# Stepwise edits to a minibinder against DNA polymerase V

The starting design was a helical minibinder of 65 residues, modelled against DNA polymerase V from Halomonadaceae (possibly a single domain of it). All structures and binding effects described here were computed rather than measured, and may be mistaken.

Target sequence: MHAQYLGPVDARPDPSLMFIDLSRYPASCYLMRAGDDAGVGGPVFEGDVLVVDEARHPSHGDLAVIMIDGVREVFQTLRVGPQFRFQPVGGGASRRIKPDLVLGVVVSLVRRCAA

Starting design: MEEVEELIRELERVSYRLYNRYWDEDWEAAYSYWRAYRLYRRLLLEGRMSLEEAREIIERLRRQQ

Folding the sequences together gives this model.
Amino acid sequence: MHAQYLGPVDARPDPSLMFIDLSRYPASCYLMRAGDDAGVGGPVFEGDVLVVDEARHPSHGDLAVIMIDGVREVFQTLRVGPQFRFQPVGGGASRRIKPDLVLGVVVSLVRRCAA
Amino acid sequence: MEEVEELIRELERVSYRLYNRYWDEDWEAAYSYWRAYRLYRRLLLEGRMSLEEAREIIERLRRQQ
Repeated sequence: MHAQYLGPVDARPDPSLMFIDLSRYPASCYLMRAGDDAGVGGPVFEGDVLVVDEARHPSHGDLAVIMIDGVREVFQTLRVGPQFRFQPVGGGASRRIKPDLVLGVVVSLVRRCAA
Repeated sequence: MEEVEELIRELERVSYRLYNRYWDEDWEAAYSYWRAYRLYRRLLLEGRMSLEEAREIIERLRRQQ
């Protein structure tokens, strides 16, 4: 699943993001918006705002942001003994990813629902 | 400055050796060494870590190799 980088949480906010209390997140966090390839089964849906902590260590079950060919993509982290494998959100086979390609862990999903 | 640049180069060298040693055997350890290197490099460049602290960290990392 690809995601659009929106900037760090301590940057001047985009007006479309004013519904989010960004003051609660550490400066190591940044925002992304989930793309149209998020799939229908969750946990992420198109248009979700993802709060990503670049300082957080990935653990089993975490959603990790990984750089693939110049694009930020979201993967689920799967622990296999001392190794991690990463499965694309939205579908695809798990793969091994070098640790230096990991750009953080999703710590919040923010979704604006119609009232 | 040449002293900061030399320390960053040495920090990168010792951290990269540990990263390469572990990334196929212990992904979490490799990640930790890489992220720590990026943090220490940033602190040195911003003047928030002393040269003495950097030397202590480098020596500690050398002993882990």

The binder sat on the target mainly through its second helix and the preceding loop. Binder Trp27 lay against target Pro58, Phe84, Phe86, Pro99 and Val102 and hydrogen-bonded to the Ile97 backbone. Binder Tyr19, Trp23, Tyr31 and Trp34 covered the surface around target Pro99 and Asp100, while binder Asp24 and Glu28 formed salt bridges with target Arg96 and Arg79, respectively. Each step edited the parent sequence, meaning the best design up to that point.

## Step 1: E25Q

E25Q was predicted to be neutral and was not kept. In the binder's loop, Glu25 had made a backbone hydrogen bond to target Gln83. Such a bond needs no particular side chain, which may explain the tolerance, although the variant could not be placed reliably.

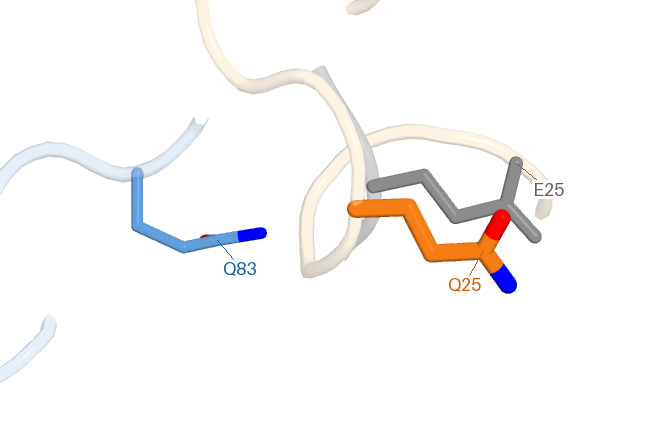
E25Q near target Gln83, with the old side chain in gray, the new one in orange and the target in blue. Throughout, dashed lines are the polar contacts of just the one model drawn; only those that persist from model to model count as bonds in the text.

## Step 2: Y31M

Y31M gave a predicted loss. On binder helix 2, Tyr31 had hydrogen-bonded to the target Arg56 backbone and rested against His57, Pro58, Pro99 and Val102. The variant's placement was uncertain, but methionine lacks both the hydroxyl and the flat ring that probably suited this proline-rich surface.

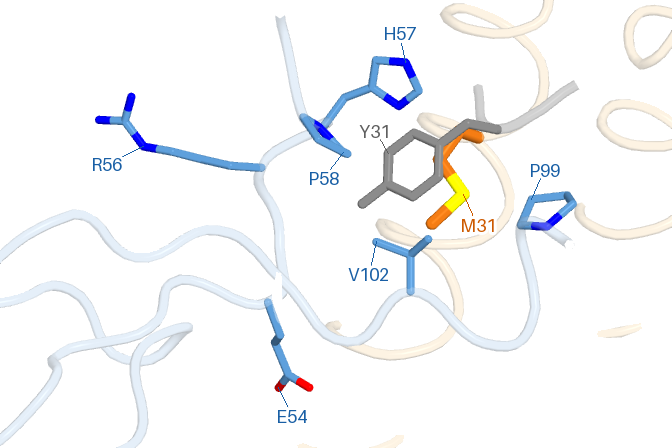
Y31M with target Arg56, His57, Pro58, Pro99 and Val102.

## Step 3: E28S

With E28S the modelled interface improved, and the variant became the parent sequence. Glu28, on helix 2, had touched target His57 and Phe84 and paired with Arg79. Serine gave up the salt bridge but hydrogen-bonded to His57. Binder Trp27 also reached His57, and binder Tyr19 gained a bond to the target Asp100 backbone, suggesting that the smaller residue let the aromatic side chains settle closer.

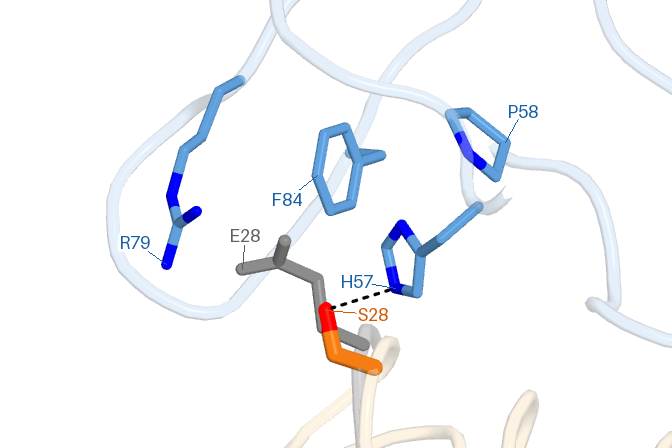
E28S with target His57, Pro58, Arg79 and Phe84.

## Step 4: R48H

R48H was predicted to be strongly deleterious and was set aside. Arg48, in the loop after helix 2, had made no persistent contact with the target, and no dependable placement emerged for the variant. The contacts did not explain the loss.

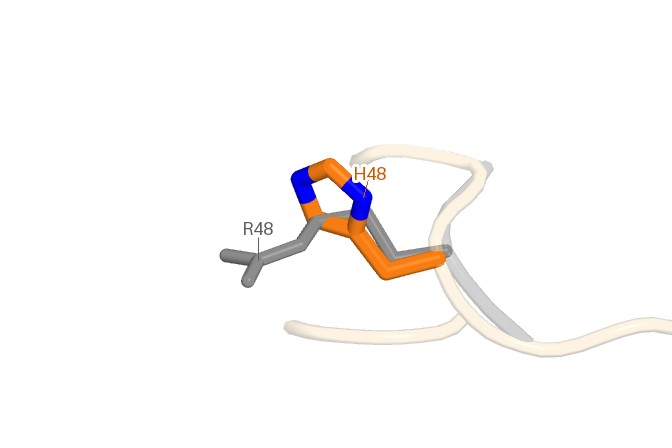
R48H, with the variant superimposed on the parent's pose and no target residue close enough to show.

## Step 5: D26P

The D26P variant was expected to be a much weaker binder. Binder Asp26 had only grazed target Pro82 and Gln83, but it directly preceded Trp27. Proline restricts the backbone and may have distorted the loop presenting that tryptophan, though the variant's pose was too uncertain to confirm this.

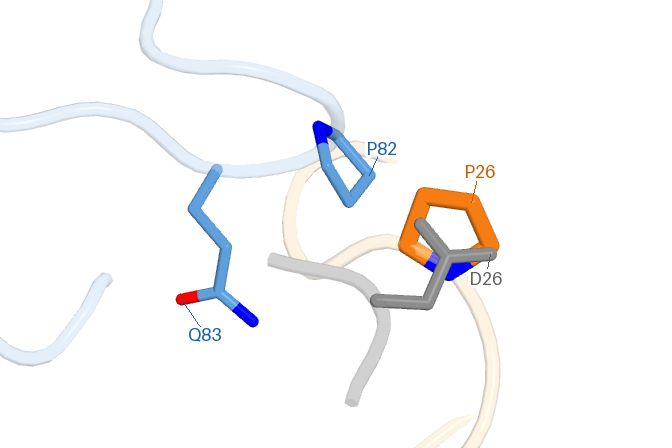
D26P beside target Pro82 and Gln83.

## Step 6: Y40G and R48H

Together, Y40G and R48H produced a predicted gain, and both were carried forward. Position 40, on helix 2, made no lasting target contact before or after. The binder shifted, however, and His48 now hydrogen-bonded to target Asp10 and lay against Asp10 and Ala27. Binder Ala30 met target Pro99, and binder Arg35 gained contacts with target Glu54 and Ala55, while binder Trp23 and Asp24 lost some of theirs.

R48H alone had been predicted to harm the same parent, so its effect depended on context. Removing the tyrosine may have allowed a pose in which histidine could reach the aspartate, but Y40G was not tested alone.

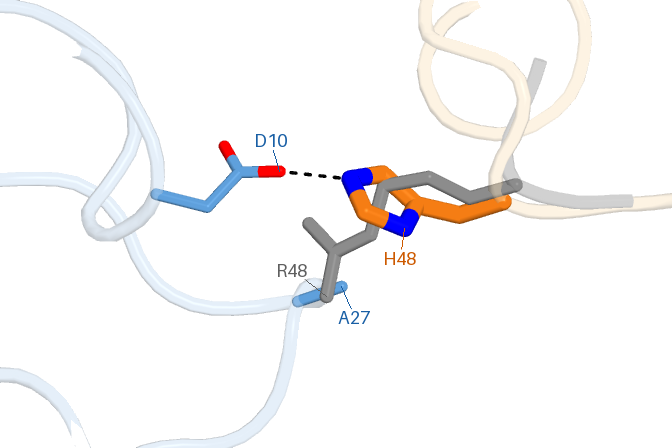
R48H with target Asp10 and Ala27, the earlier binder superimposed on the new pose.

## Step 7: E46Q

E46Q made little predicted difference and was not adopted. Glu46, late in helix 2, had rested on target Pro8, close to the like charge of Asp10. Glutamine removed that charge but only brushed Pro8, Asp10 and Ala27, so reduced repulsion may have been offset by looser packing.

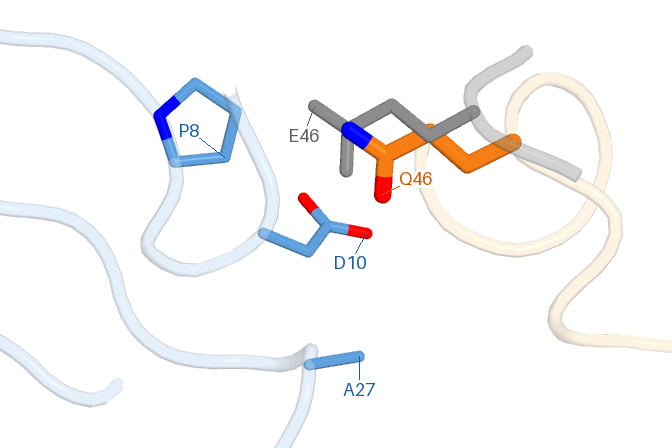
E46Q with target Pro8, Asp10 and Ala27.

## Step 8: L39G

The modelled interface deteriorated sharply with L39G. From helix 2, Leu39 had packed against target Ser28, Glu54 and Ala55, whereas glycine offered no side chain. Binder Ala30 and Arg35 lost the contacts acquired in step 6, and Trp23 and Asp24 recovered earlier ones, suggesting that the leucine helped hold the shifted pose.

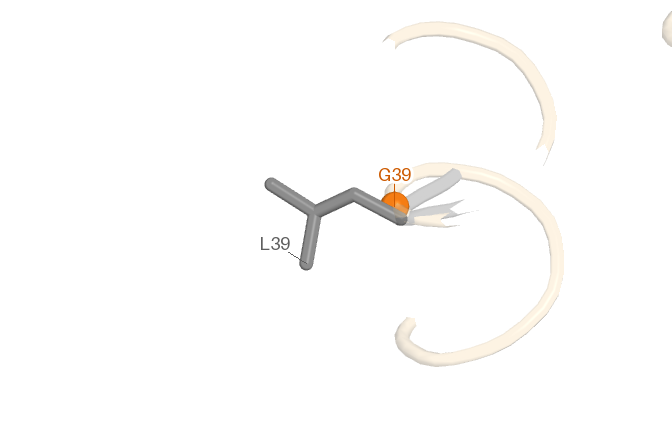
L39G, with the parent overlaid on the variant's pose and no target residue in range.

## Step 9: H48N

A large predicted loss followed H48N. Asparagine can donate hydrogen bonds, yet it kept neither the histidine's bond to target Asp10 nor its packing against Asp10 and Ala27, perhaps for lack of reach or of a ring. Contacts again moved from binder Ala30 and Arg35 toward Trp23 and Asp24.

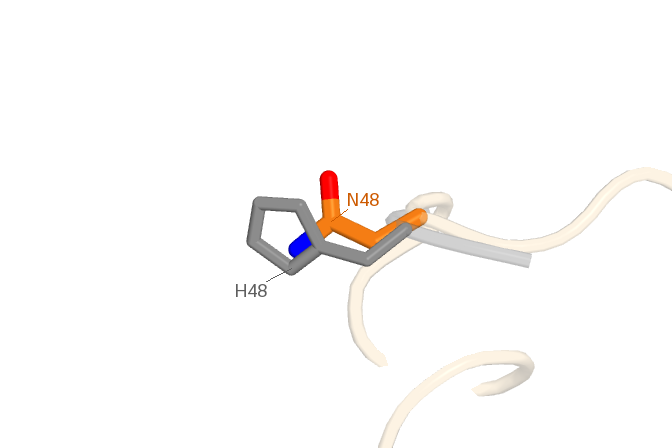
H48N, with the parent superimposed on the variant's pose.

## Step 10: W34Y and R42K

The helix 2 pair W34Y and R42K was predicted to be deleterious. Tyr34 lay against target Asp100, as tryptophan had. Arg42 had hydrogen-bonded to the backbone of target Ala27 and Ser28 and formed a salt bridge with Glu54, none of which lysine retained. Binder Ser28 and Trp27 also left target His57, although binder Tyr16 gained a bond to target Asp100. Losing arginine's branched hydrogen-bonding group was a plausible cause, but the edits were not separated.

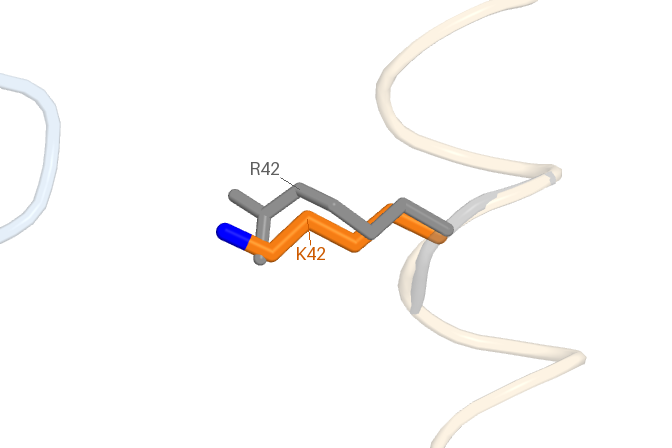
R42K, with the parent overlaid on the pose of the double variant.

## Step 11: R42E

R42E was expected to yield a far weaker binder. Glutamate kept none of the arginine's bonds to target Ala27, Ser28 and Glu54. It cannot donate hydrogen bonds to backbone carbonyls and would probably be repelled by Glu54. Renewed contacts at binder Trp23 and Asp24 evidently did not compensate.

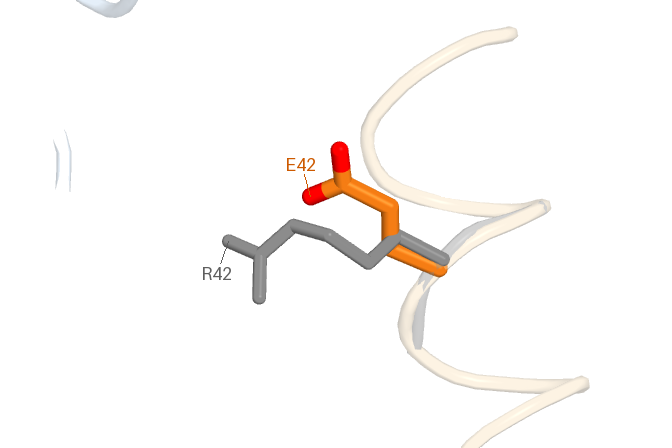
R42E, with the parent placed on the variant's pose.

## Step 12: H48W

With H48W the modelled interface deteriorated greatly. Tryptophan did not take over the histidine's contacts with target Asp10 and Ala27, and binder Ala30 left target Pro99. Since both a smaller and a larger hydrogen-bond donor had fared poorly, this site appeared to depend on histidine's size and geometry.

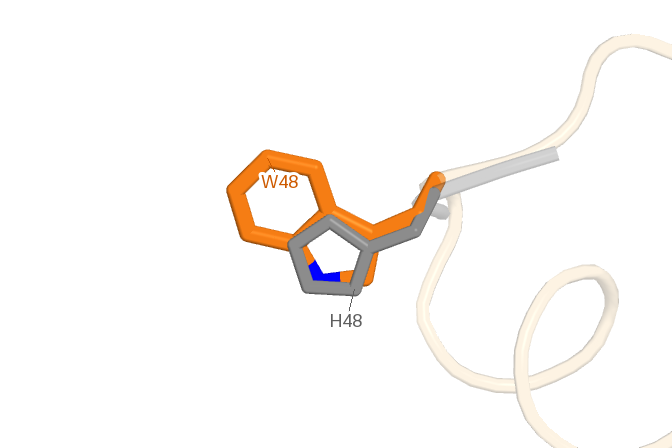
H48W, with the parent aligned to the variant's pose.

## Step 13: A30R and R38K

Combining A30R and R38K on helix 2 led to a large predicted loss. Ala30 had fitted against target Pro99, and Arg38 had lain near the like charge of target Arg72. Arginine at position 30 may have crowded the proline, while lysine at 38 preserved the positive charge. The variant had no reliable pose, and neither edit could be singled out.

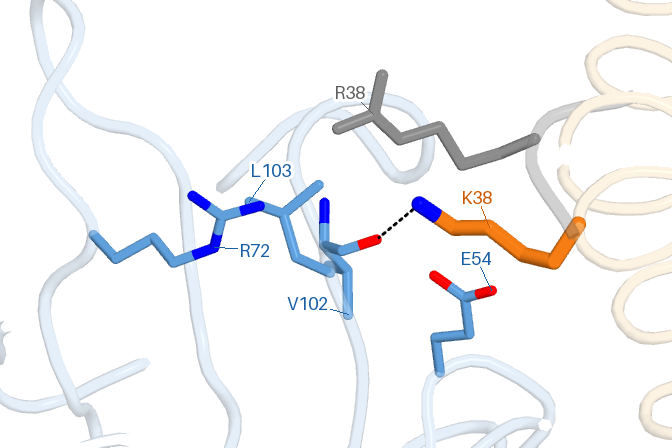
R38K with target Glu54, Arg72, Val102 and Leu103.

## Step 14: R42Y

R42Y was predicted to be highly deleterious, and the variant's position on the target was unresolved. Tyrosine could not replace the salt bridge to target Glu54 and was unlikely to reproduce the backbone bonds to Ala27 and Ser28. As with lysine and glutamate, the result suggested a need for arginine's combination of charge and shape.

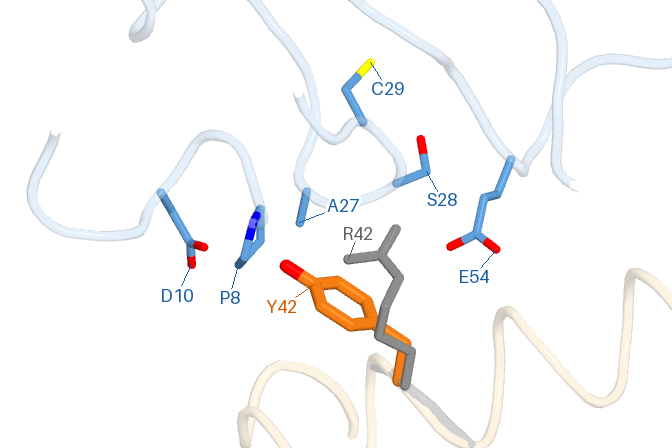
R42Y superimposed on the parent's pose, with target Pro8, Asp10, Ala27, Ser28, Cys29 and Glu54.

## Step 15: L43I

L43I brought a large predicted loss. Leu43, on helix 2, had touched target Ala27, but isoleucine made no sustained contact, and binder Ala30 and Arg35 lost contacts too. Isoleucine branches nearer the backbone and favors helices less, either of which may have unsettled this end of the interface.

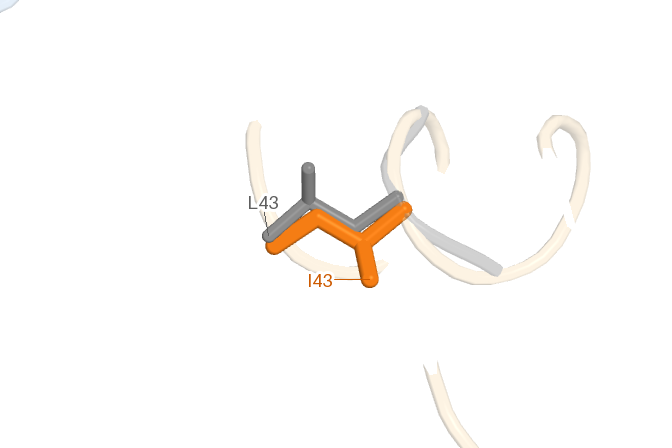
L43I, with the parent overlaid on the variant's pose.

## Step 16: Y16R

The Y16R variant was expected to be a stronger binder and became the parent sequence. Neither residue at this helix 1 position engaged the target consistently, and the only change elsewhere was that binder Arg35 stopped packing against target Glu54. The contacts therefore left the gain unexplained, although longer-range attraction to target Asp100 was conceivable.

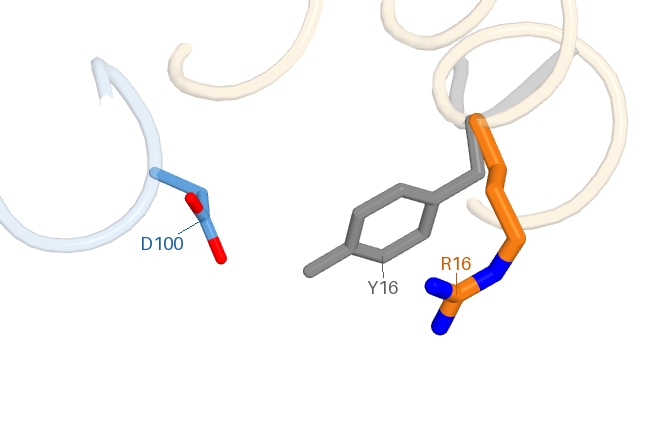
Y16R near target Asp100.

## Step 17: E46Q

Tried on the new parent sequence, E46Q was again predicted to be neutral and was not kept. This time glutamine preserved the packing against target Pro8 while removing the charge near Asp10, suggesting that the repulsion had cost little.

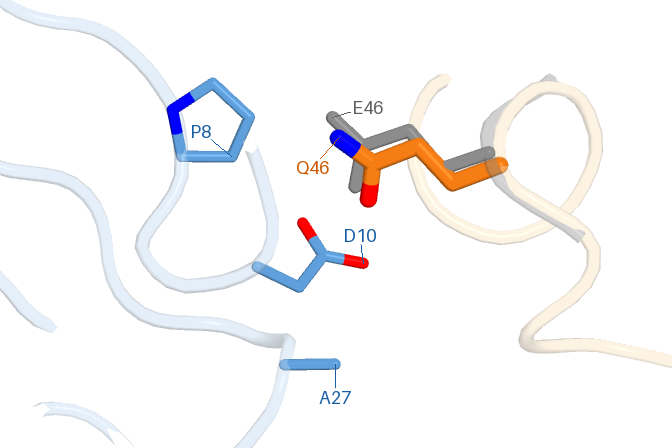
E46Q beside target Pro8, Asp10 and Ala27.

## Step 18: I57L

I57L gave neither a predicted gain nor a loss, and the parent sequence stood. On helix 3, neither isoleucine nor leucine held any contact with the target, consistent with a conservative exchange outside the interface.

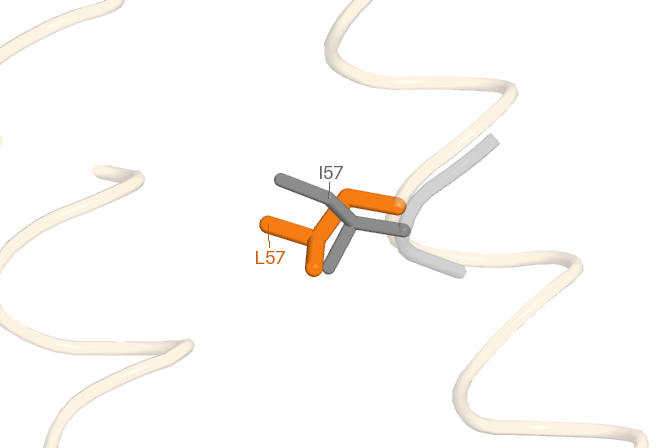
I57L, with no target residue near enough to show.

## The final design

The best design was that of step 16, carrying Y16R, E28S, Y40G and R48H. It was expected to be a much stronger binder than the starting design, and its interface was modelled with confidence.

Final design: MEEVEELIRELERVSRRLYNRYWDEDWSAAYSYWRAYRLGRRLLLEGHMSLEEAREIIERLRRQQ

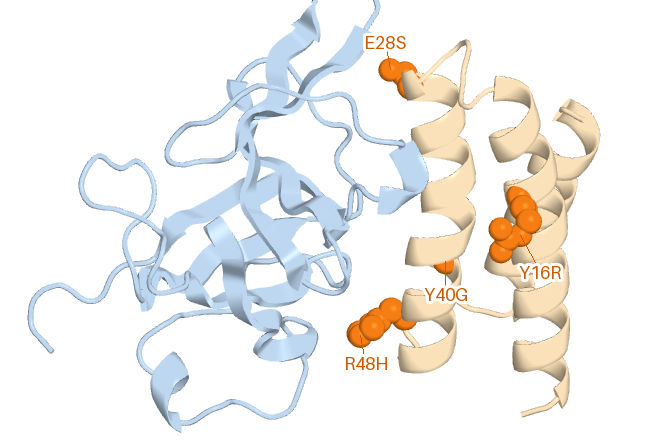
The final complex, with the target in pale blue, the binder in pale orange and the side chains changed from the start as orange spheres.

## What the predictions favored

The predictions favored a binder whose second helix spanned two regions of the target. At the hydrophobic patch around target Pro58, Phe84, Pro99 and Val102, binder Trp27 and Tyr31 combined aromatic packing with hydrogen bonds to the backbone, flanked by Tyr19 and Trp34 at target Asp100. Of these, only Tyr31 was edited alone, and it was preferred to methionine. Small neighbors appeared to suit this patch: serine at binder position 28, bonded to target His57, and, less certainly, alanine at 30.

The other region, around target Asp10, Ala27, Ser28 and Glu54, favored hydrogen-bond donors of particular shape: arginine at binder position 42 and histidine at 48, the latter in combination with Gly40. Leucines at 39 and 43 supplied the adjacent packing. Arginine at binder position 16 was favored without a direct contact, and positions 46 and 57 tolerated conservative edits.

The predictions argued against proline at binder position 26, glycine at 39, and every replacement tried for Arg42, Leu43 or His48, where even a chemically similar side chain lost its contacts with the target.